Antibody variants against large ribosomal subunit protein bL12

The target was large ribosomal subunit protein bL12.

Target sequence: MAKLSQDDLLAQFEEMTLIELSEFVKAFEEKFDVTAAAAVAVAGPAAGGAPAEAEAEQDEFDVILTGAGEKKIQVIKVVRELTSLGLKEAKDLVDGTPKPVLEKVAKEAAEKAAESLKAAGASVEVK

Starting antibody Fv, numbered sequentially along each chain: VH: QITLKESGPTLVKPTQTLTLTCTFSGFSLAPDIGGKSWIRQPPGKALEWLASIYDADQKIYNPSLKSRLTVTKDTSKNQVVLTMTNMDPVDTATYYCARQKMGSAEYWGQGTLVTVSS VL: DIQMTQSPSSLSTSVGDRVTITCRASQDVADALAWYQQKPGKAPKLLIYDADSLQSGVASRFSGSGSGTDFTFTISSLQPEDVATYFCQQSVKGKWTFGQGTKLEIK

The predicted pose of the binder on its target:
């Protein structure tokens, strides 16, 4: 499976000790250059993204590039505008579809990103 | 026609918090997907990047200043805001906001000089 | 941190001359490099992005080349209005570092 579901990830977090979870959050913050929401045991807003606290309705979305279409160069440009990726990294992402372009972002940002990628000729999935 | 303008205090005392606002004209932040950045330049010295914010609210900070910086976006006011805590005289600089193009700063504000002095 | 070392620190030459400024990165930055022009009291102006792509509205006498760690900025025929300070900038992983600048003058 190329990508674990949210439910699979949550199940793994339930098996972690508080120390293990704390270390995961730190590694996540470093990898994505964000300030995370509170740990599992403590609810707190993260700077950087939508709050990761609600269970009742989905408030964080992934934007998955599923195909580049015929205008790959234009798709690469949009990926670079949406992200901090350089030319080589963006090209590798587009060549290696399906790949996430954005993860755990707000619905409005996910829809706008998907619209921009589709307008450039890409196939995109928001989930 | 795209214009960026920095606004905020021009004189700040040491230890105070600086808040600068970048207001965009000639386009709307809400539909714009490009990154926005803050850069400063001490008098007679090199440029120093401070922070960037992207449409999906991803924020990237200069690691040497990360504990002191916060960048936010208010699309309803067409603004990006920088907050920098614990100001010191060495932070005296011209502060610029910019709109990114391909990891570069394509559009710059005119800059605002912030002096940190007792 | 990726450090950008720019040379020369200053340069004085004649109208019509070819000007070459170099920038060296402490790590591989691929083509994530830009060149800026800054005149006194003004914000920088983007000239070159992605190492060798000319920004719209910029005169064709300006060019850039290189990849990885070694980059070159060239003015093919210096004009009086090109008197300024020039900076390189890397953007790997969205974290920017600027060179210290090259002050260009006409003798």
């Amino acid at each position: 499976m190329a990508k674990l579901s949210q439910d699979d990830l949550l199940a793994q977090f339930e098996e972690m000790t508080l120390i293990e979870l704390s270390e995961f959050v730190k590694a996540f913050e470093e990898k994505f250059d964000v300030t995370a929401a509170a740990a599992v045991a403590v609810a707190g807003p993260a700077a950087g993204g939508a709050p990761a606290e609600a269970e009742a309705e989905q408030d964080e979305f992934d934007v998955i590039l599923t195909g580049a279409g015929e205008k790959k160069i234009q798709v690469i440009k949009v990926v670079r505008e949406l992200t901090s990726l350089g030319l080589k990294e963006a090209k590798d992402l587009v060549d290696g579809t399906p790949k996430p372009v954005l993860e755990k972002v707000a619905k409005e940002a996910a829809e706008k990103a998907a619209e921009s990628l589709k307008a450039a000729g890409a196939s995109v999935e928001v989930k | 026609q795209i214009t960026l303008k920095e606004s905020g205090p021009t004189l700040v005392k040491p230890t105070q918090t600086l808040t600068l606002t970048c207001t965009f004209s000639g386009f709307s932040l809400a539909p714009d997907i490009g990154g926005k950045s803050w850069i400063r330049q001490p008098p007679g010295k090199a440029l120093e990047w401070l922070a960037s914010i992207y449409d999906a609210d991803q924020k990237i900070y200069n690691p040497s200043l990360k504990s002191r910086l916060t960048v936010t976006k208010d699309t309803s006011k067409n603004q990006v805001v920088l907050t920098m805590t614990n100001m010191d005289p060495v932070d005296t600089a011209t502060y610029y906001c910019a709109r990114q193009k391909m990891g570069s700063a394509e559009y710059w504000g005119q800059g605002t000089l912030v002096t940190v002095s007792s | 941190d990726i450090q950008m070392t720019q040379s020369p620190s200053s340069l004085s030459t004649s109208v019509g001359d070819r000007v070459t400024i170099t920038c060296r990165a402490s790590q591989d930055v691929a083509d994530a490099l830009a060149w800026y022009q800054q005149k006194p009291g003004k914000a920088p102006k983007l000239l070159i992005y992605d190492a060798d792509s000319l920004q719209s509205g910029v005169a064709s006498r300006f060019s850039g080349s290189g990849s990885g760690t070694d980059f070159t900025f060239t003015i093919s025929s210096l004009q009086p209005e090109d008197v300024a300070t020039y900076f390189c900038q890397q953007s790997v992983k969205g974290k920017w570092t600027f060179g210290q600048g090259t002050k260009l003058e006409i003798k």

All structures and binding effects described here were computed rather than measured.

The first candidate was VH D32Y + VL S91R + VL G94A. VH D32 had grazed target K112, VL G94 had grazed target S84, and VL S91 had made no lasting contact. The predicted change in binding was a large decrease, so the starting design remained the incumbent. The candidate could not be placed reliably on the target. All three replacements added bulk and may have crowded the site, but none could be blamed individually.

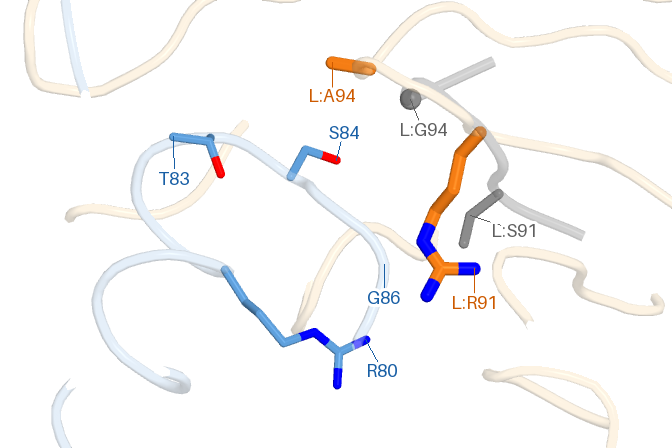
VL S91R and VL G94A are shown near target R80, T83, S84 and G86, with old side chains gray, new ones orange and target residues blue. In every panel, a dashed line is a polar contact in that particular model; a bond that most other predictions lack is treated as absent in the text.

Next came VH I33M + VH A56W + VL K93S. VH I33 had rested against target E81, L82 and K112, VH A56 against target L102 and V105, and VL K93 had brushed target S84. According to the prediction, this set made the binder far worse at holding the target, and it was dropped. No dependable binding geometry emerged. Tryptophan may have been too large for the space alanine occupied, although that replacement was never tried alone.

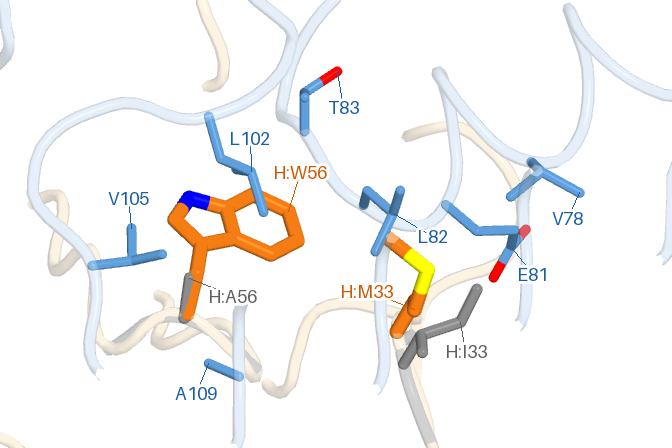
VH I33M and VH A56W are overlaid on the earlier pose near target E81, L82, L102 and V105.

VH R99L + VL D50N + VL K93P altered two salt-bridging residues, VH R99 opposite target E81 and VL D50 opposite target R80, along with the lysine beside target S84. The combination appeared to leave predicted affinity far lower, and the incumbent stood. The modelled complex was too uncertain to interpret. Removing two complementary charges was a plausible cause, though proline could also have distorted CDR-L3.

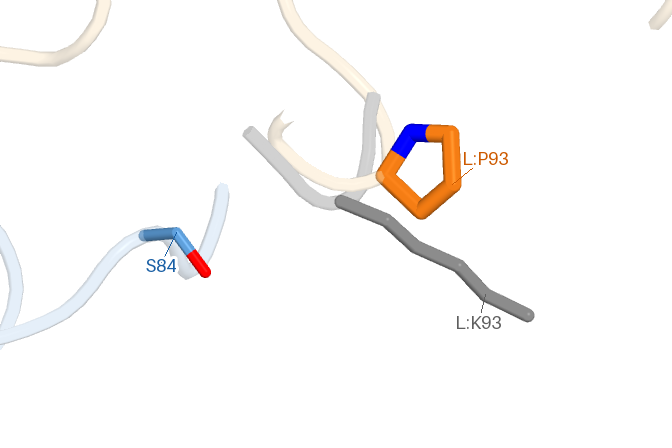
VL K93P is overlaid on the earlier pose beside target S84.

VH D55F replaced a CDR-H2 aspartate that had formed a salt bridge with target K112. Computed affinity turned out higher, and this candidate became the incumbent. The ring lay against target L82, A109, K112 and A113, and the binder shifted its position. VH I33 gained contact with target V78, and VH M102 gained a backbone hydrogen bond to target E81. Meanwhile, target K112 lost its hydrogen bond with the VH A30 backbone and its contact with VH I33, and VL D31 left target L87. Covering a largely nonpolar patch on the target's helices probably outweighed these losses and that of the salt bridge.

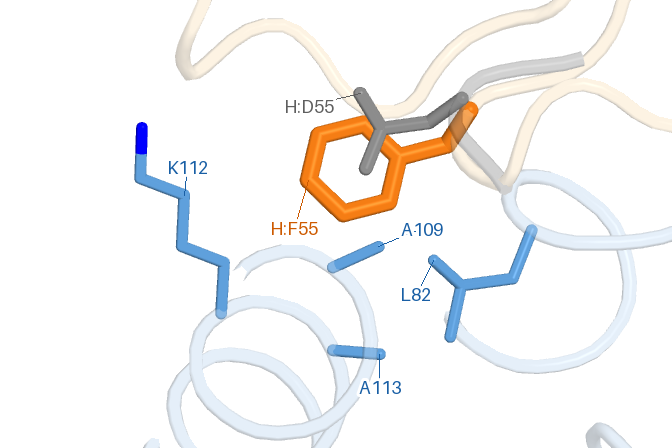
VH D55F is shown with target L82, A109, K112 and A113.

VL D50G removed the CDR-L2 side chain that had paired with target R80. The expected effect on binding was a steep decrease, and the aspartate was kept. No trustworthy pose was obtained. This single replacement suggested that the R80 salt bridge was an anchor, although glycine may also have loosened the loop.

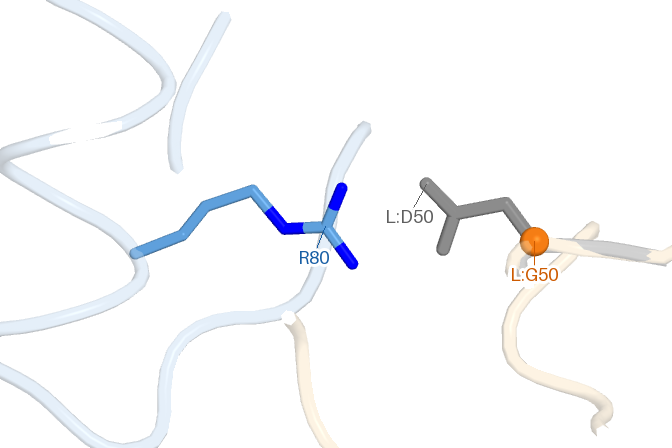
VL D50G is overlaid on the earlier pose beside target R80.

The following candidate was VH M102F + VL A30D + VL K95I. In CDR-H3, VH M102 had lain against target K77, R80 and E81, with backbone hydrogen bonds to the latter two. Neither VL residue had touched the target consistently. The prediction made this binder better at holding the target, and all three replacements entered the incumbent. VH F102 contacted target K77 and R80 without those hydrogen bonds, VL D30 just reached target K88, and VL I95 made no stable contact. The ring may have suited the long aliphatic stems of lysine and arginine, and the aspartate may have attracted K88, but this comparison could not divide the credit.

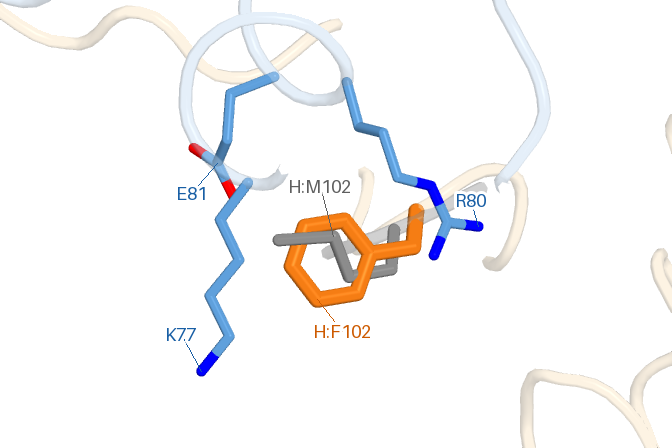
VH M102F is shown with target K77, R80 and E81.

VH P31D changed a CDR-H1 proline that had no persistent target contact. It appeared to leave modelled affinity higher and was carried forward. The aspartate formed a salt bridge with target K112, while VH F55 lost contact with target A113. The gain likely came from giving K112 an acidic partner again, now from a position that let the phenylalanine stay on its patch.

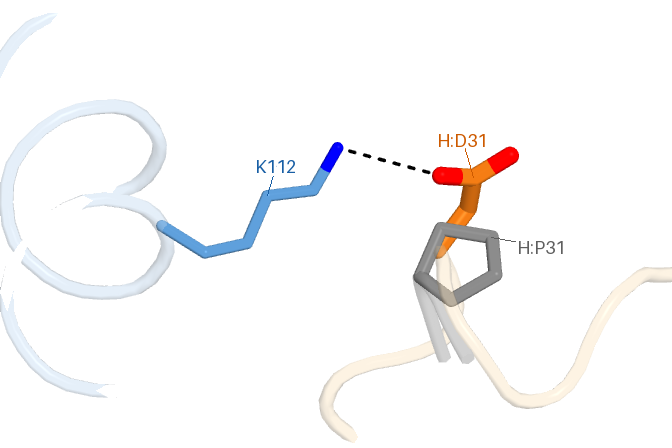
VH P31D is shown with target K112.

VH K101H exchanged a CDR-H3 lysine that had only skimmed target E81. Predicted affinity turned out essentially unchanged, and the incumbent was retained. The histidine had no regular target partner, while VL D30 settled against target K88. The lysine's marginal contact had presumably contributed little.

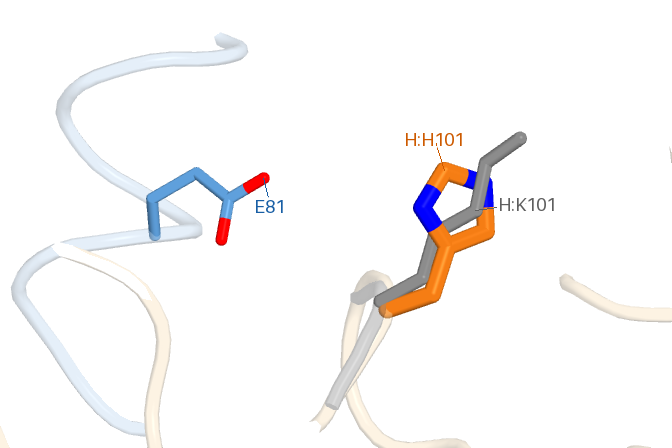
VH K101H is shown with target E81.

VL D30L replaced the CDR-L1 aspartate at the edge of target K88. The computed change in binding was a decrease, so the aspartate stayed. Leucine made no sustained contact. Opposite charges attract even without close packing, which could explain why an acid served better than a hydrophobic side chain near this lysine.

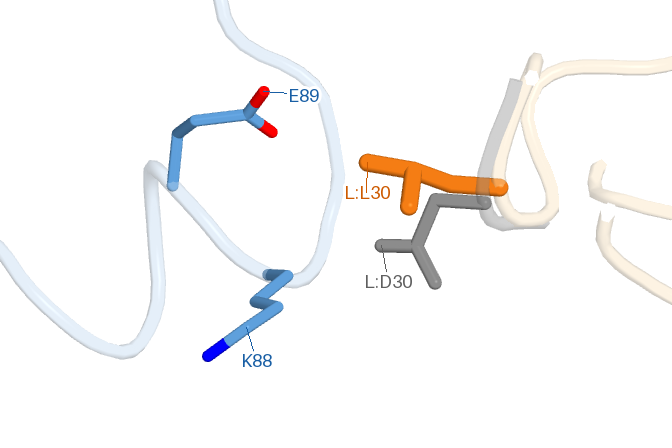
VL D30L is shown with target K88 and E89.

VH Q100E put a negative charge where a CDR-H3 glutamine had lightly touched target E81. According to the prediction, the binder was about as good at holding the target as before, and the replacement was not adopted. The glutamate did not engage the target, and perhaps sat too far from E81 for repulsion to matter.

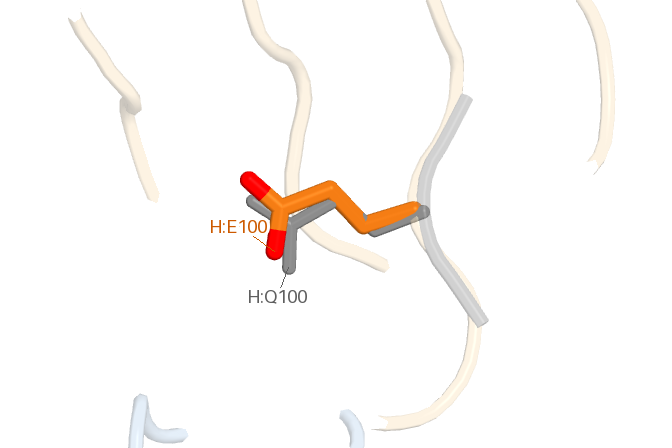
VH Q100E is shown with no target residue close enough to draw.

VL G94Y introduced an aromatic ring at the CDR-L3 glycine that had grazed target S84. It seemed to leave expected affinity much lower, and glycine was retained. The tyrosine lay against target S84 and L85, the pose moved, and VL D30 closed on target K88. These added contacts did not explain the loss. The ring may have pushed the binder into a poorer fit, or the loop may have needed glycine's backbone freedom.

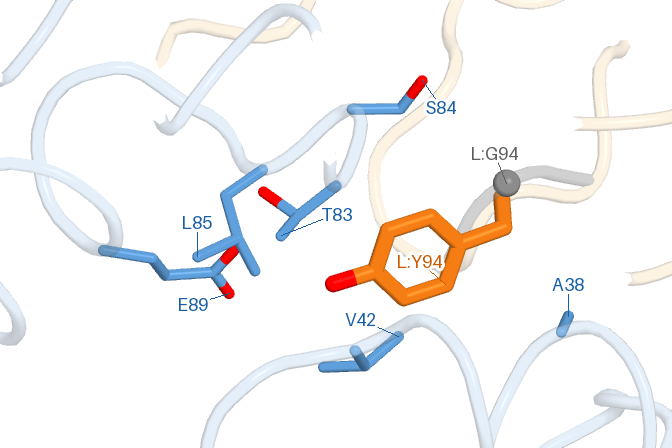
VL G94Y is shown near target T83, S84, L85 and E89, with the earlier binder overlaid on the new pose.

VH F102Y added a hydroxyl to the ring that, in the incumbent, now touched target K77, R80 and E81. Modelled affinity came out about the same, and phenylalanine stayed. Tyrosine contacted the same residues, suggesting that the ring did the work and the hydroxyl was merely tolerated.

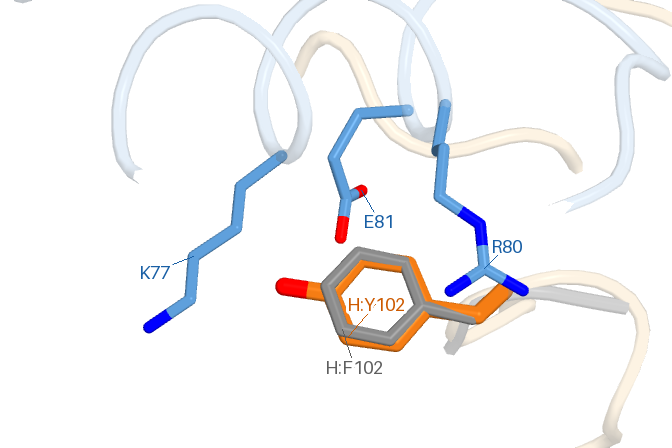
VH F102Y is shown with target K77, R80 and E81.

VH Y54H changed the CDR-H2 tyrosine that had covered target loop residues T83 and S84. The predicted result was a large decrease in binding, and the incumbent held. Histidine kept the S84 contact but lost T83. Its smaller, more polar ring probably could not cover the loop as well.

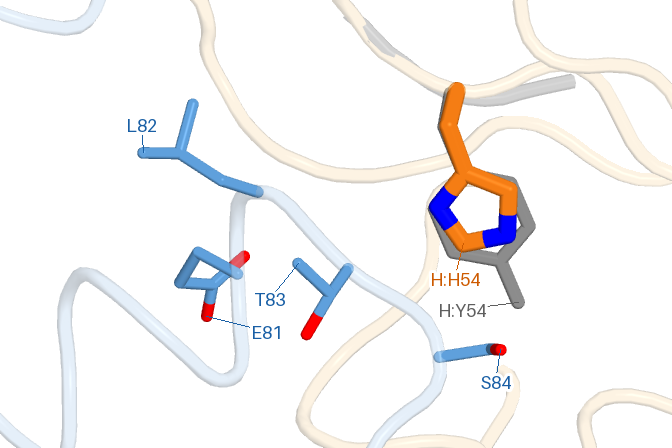
VH Y54H is shown with target E81, L82, T83 and S84.

VH I33N placed an amide where a CDR-H1 isoleucine had leaned on target E81 and L82. By the prediction, the binder held the target neither clearly better nor worse, so isoleucine remained. Asparagine kept both contacts and hydrogen-bonded to target E81 and S116. VH A30 regained its backbone hydrogen bond to target K112 and VH F55 regained target A113, while VH F102 lost target E81. The new hydrogen bonds may only have repaid the cost of stripping water from the amide.

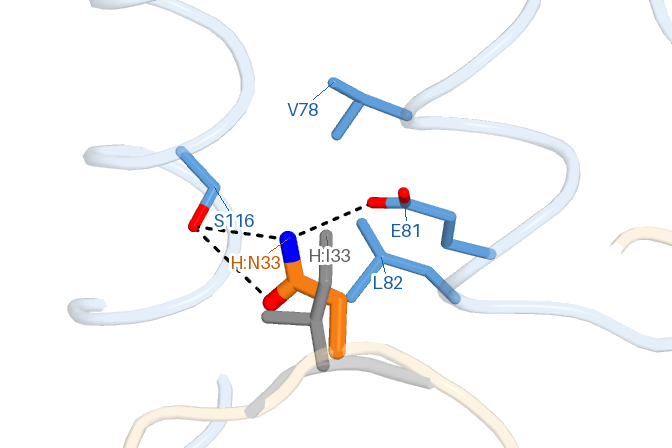
VH I33N is shown with target V78, E81, L82 and S116.

VL D50Q substituted a neutral amide for the aspartate bridging to target R80. It appeared to leave computed affinity far lower and was set aside. Glutamine scarcely reached R80, and a new backbone hydrogen bond from VH F102 to target E81 did not compensate. Since both glycine and glutamine fared badly here, loss of the charge pair was the simplest shared explanation.

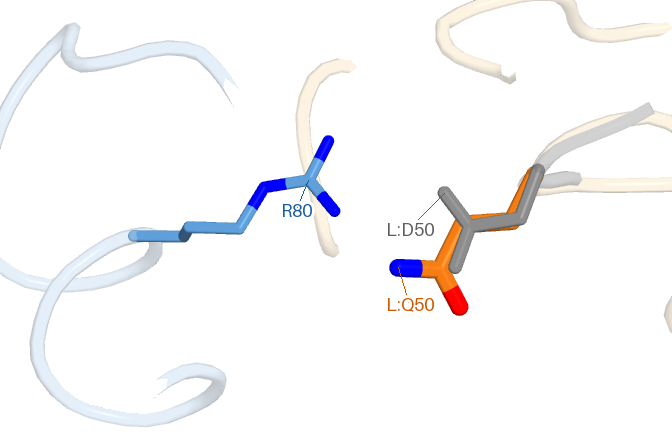
VL D50Q is shown beside target R80, with the earlier binder overlaid on the new pose.

The best design overall carried VH P31D + VH D55F + VH M102F + VL A30D + VL K95I. It was predicted to bind far better than the start, and its interface was modelled with confidence.

Final sequence: VH: QITLKESGPTLVKPTQTLTLTCTFSGFSLADDIGGKSWIRQPPGKALEWLASIYFADQKIYNPSLKSRLTVTKDTSKNQVVLTMTNMDPVDTATYYCARQKFGSAEYWGQGTLVTVSS VL: DIQMTQSPSSLSTSVGDRVTITCRASQDVDDALAWYQQKPGKAPKLLIYDADSLQSGVASRFSGSGSGTDFTFTISSLQPEDVATYFCQQSVKGIWTFGQGTKLEIK

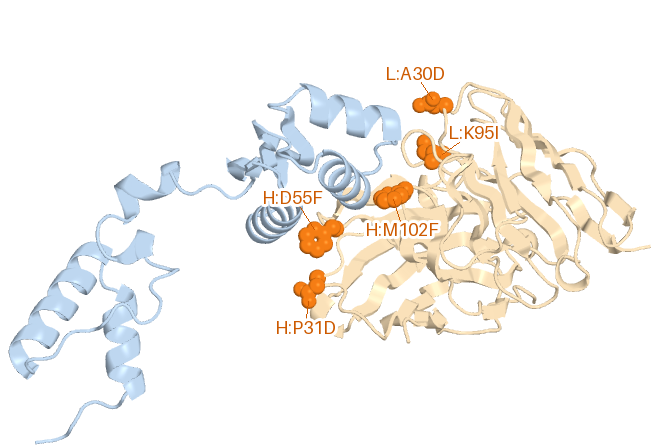
The final complex is shown with the target pale blue, the binder pale orange and side chains that differ from the start as orange spheres.

Taken together, the predictions favored acidic side chains facing the target's basic ones: VL D50 at R80 most clearly, VH D31 at K112, and more loosely VL D30 near K88. They also favored aromatic packing, with VH Y54 on target T83 and S84 and VH F55 on target L82, A109 and K112. At VH 102, phenylalanine and tyrosine served similarly against target K77, R80 and E81, though an advantage over methionine was never isolated. VH 33 accepted isoleucine or asparagine beside target E81 and L82, and the small VH A56 remained against target L102 and V105. The predictions argued against neutralizing VL D50, putting leucine at VL 30, shrinking VH Y54 to histidine or adding a bulky ring at VL G94. Extra contacts alone did not ensure better predicted binding.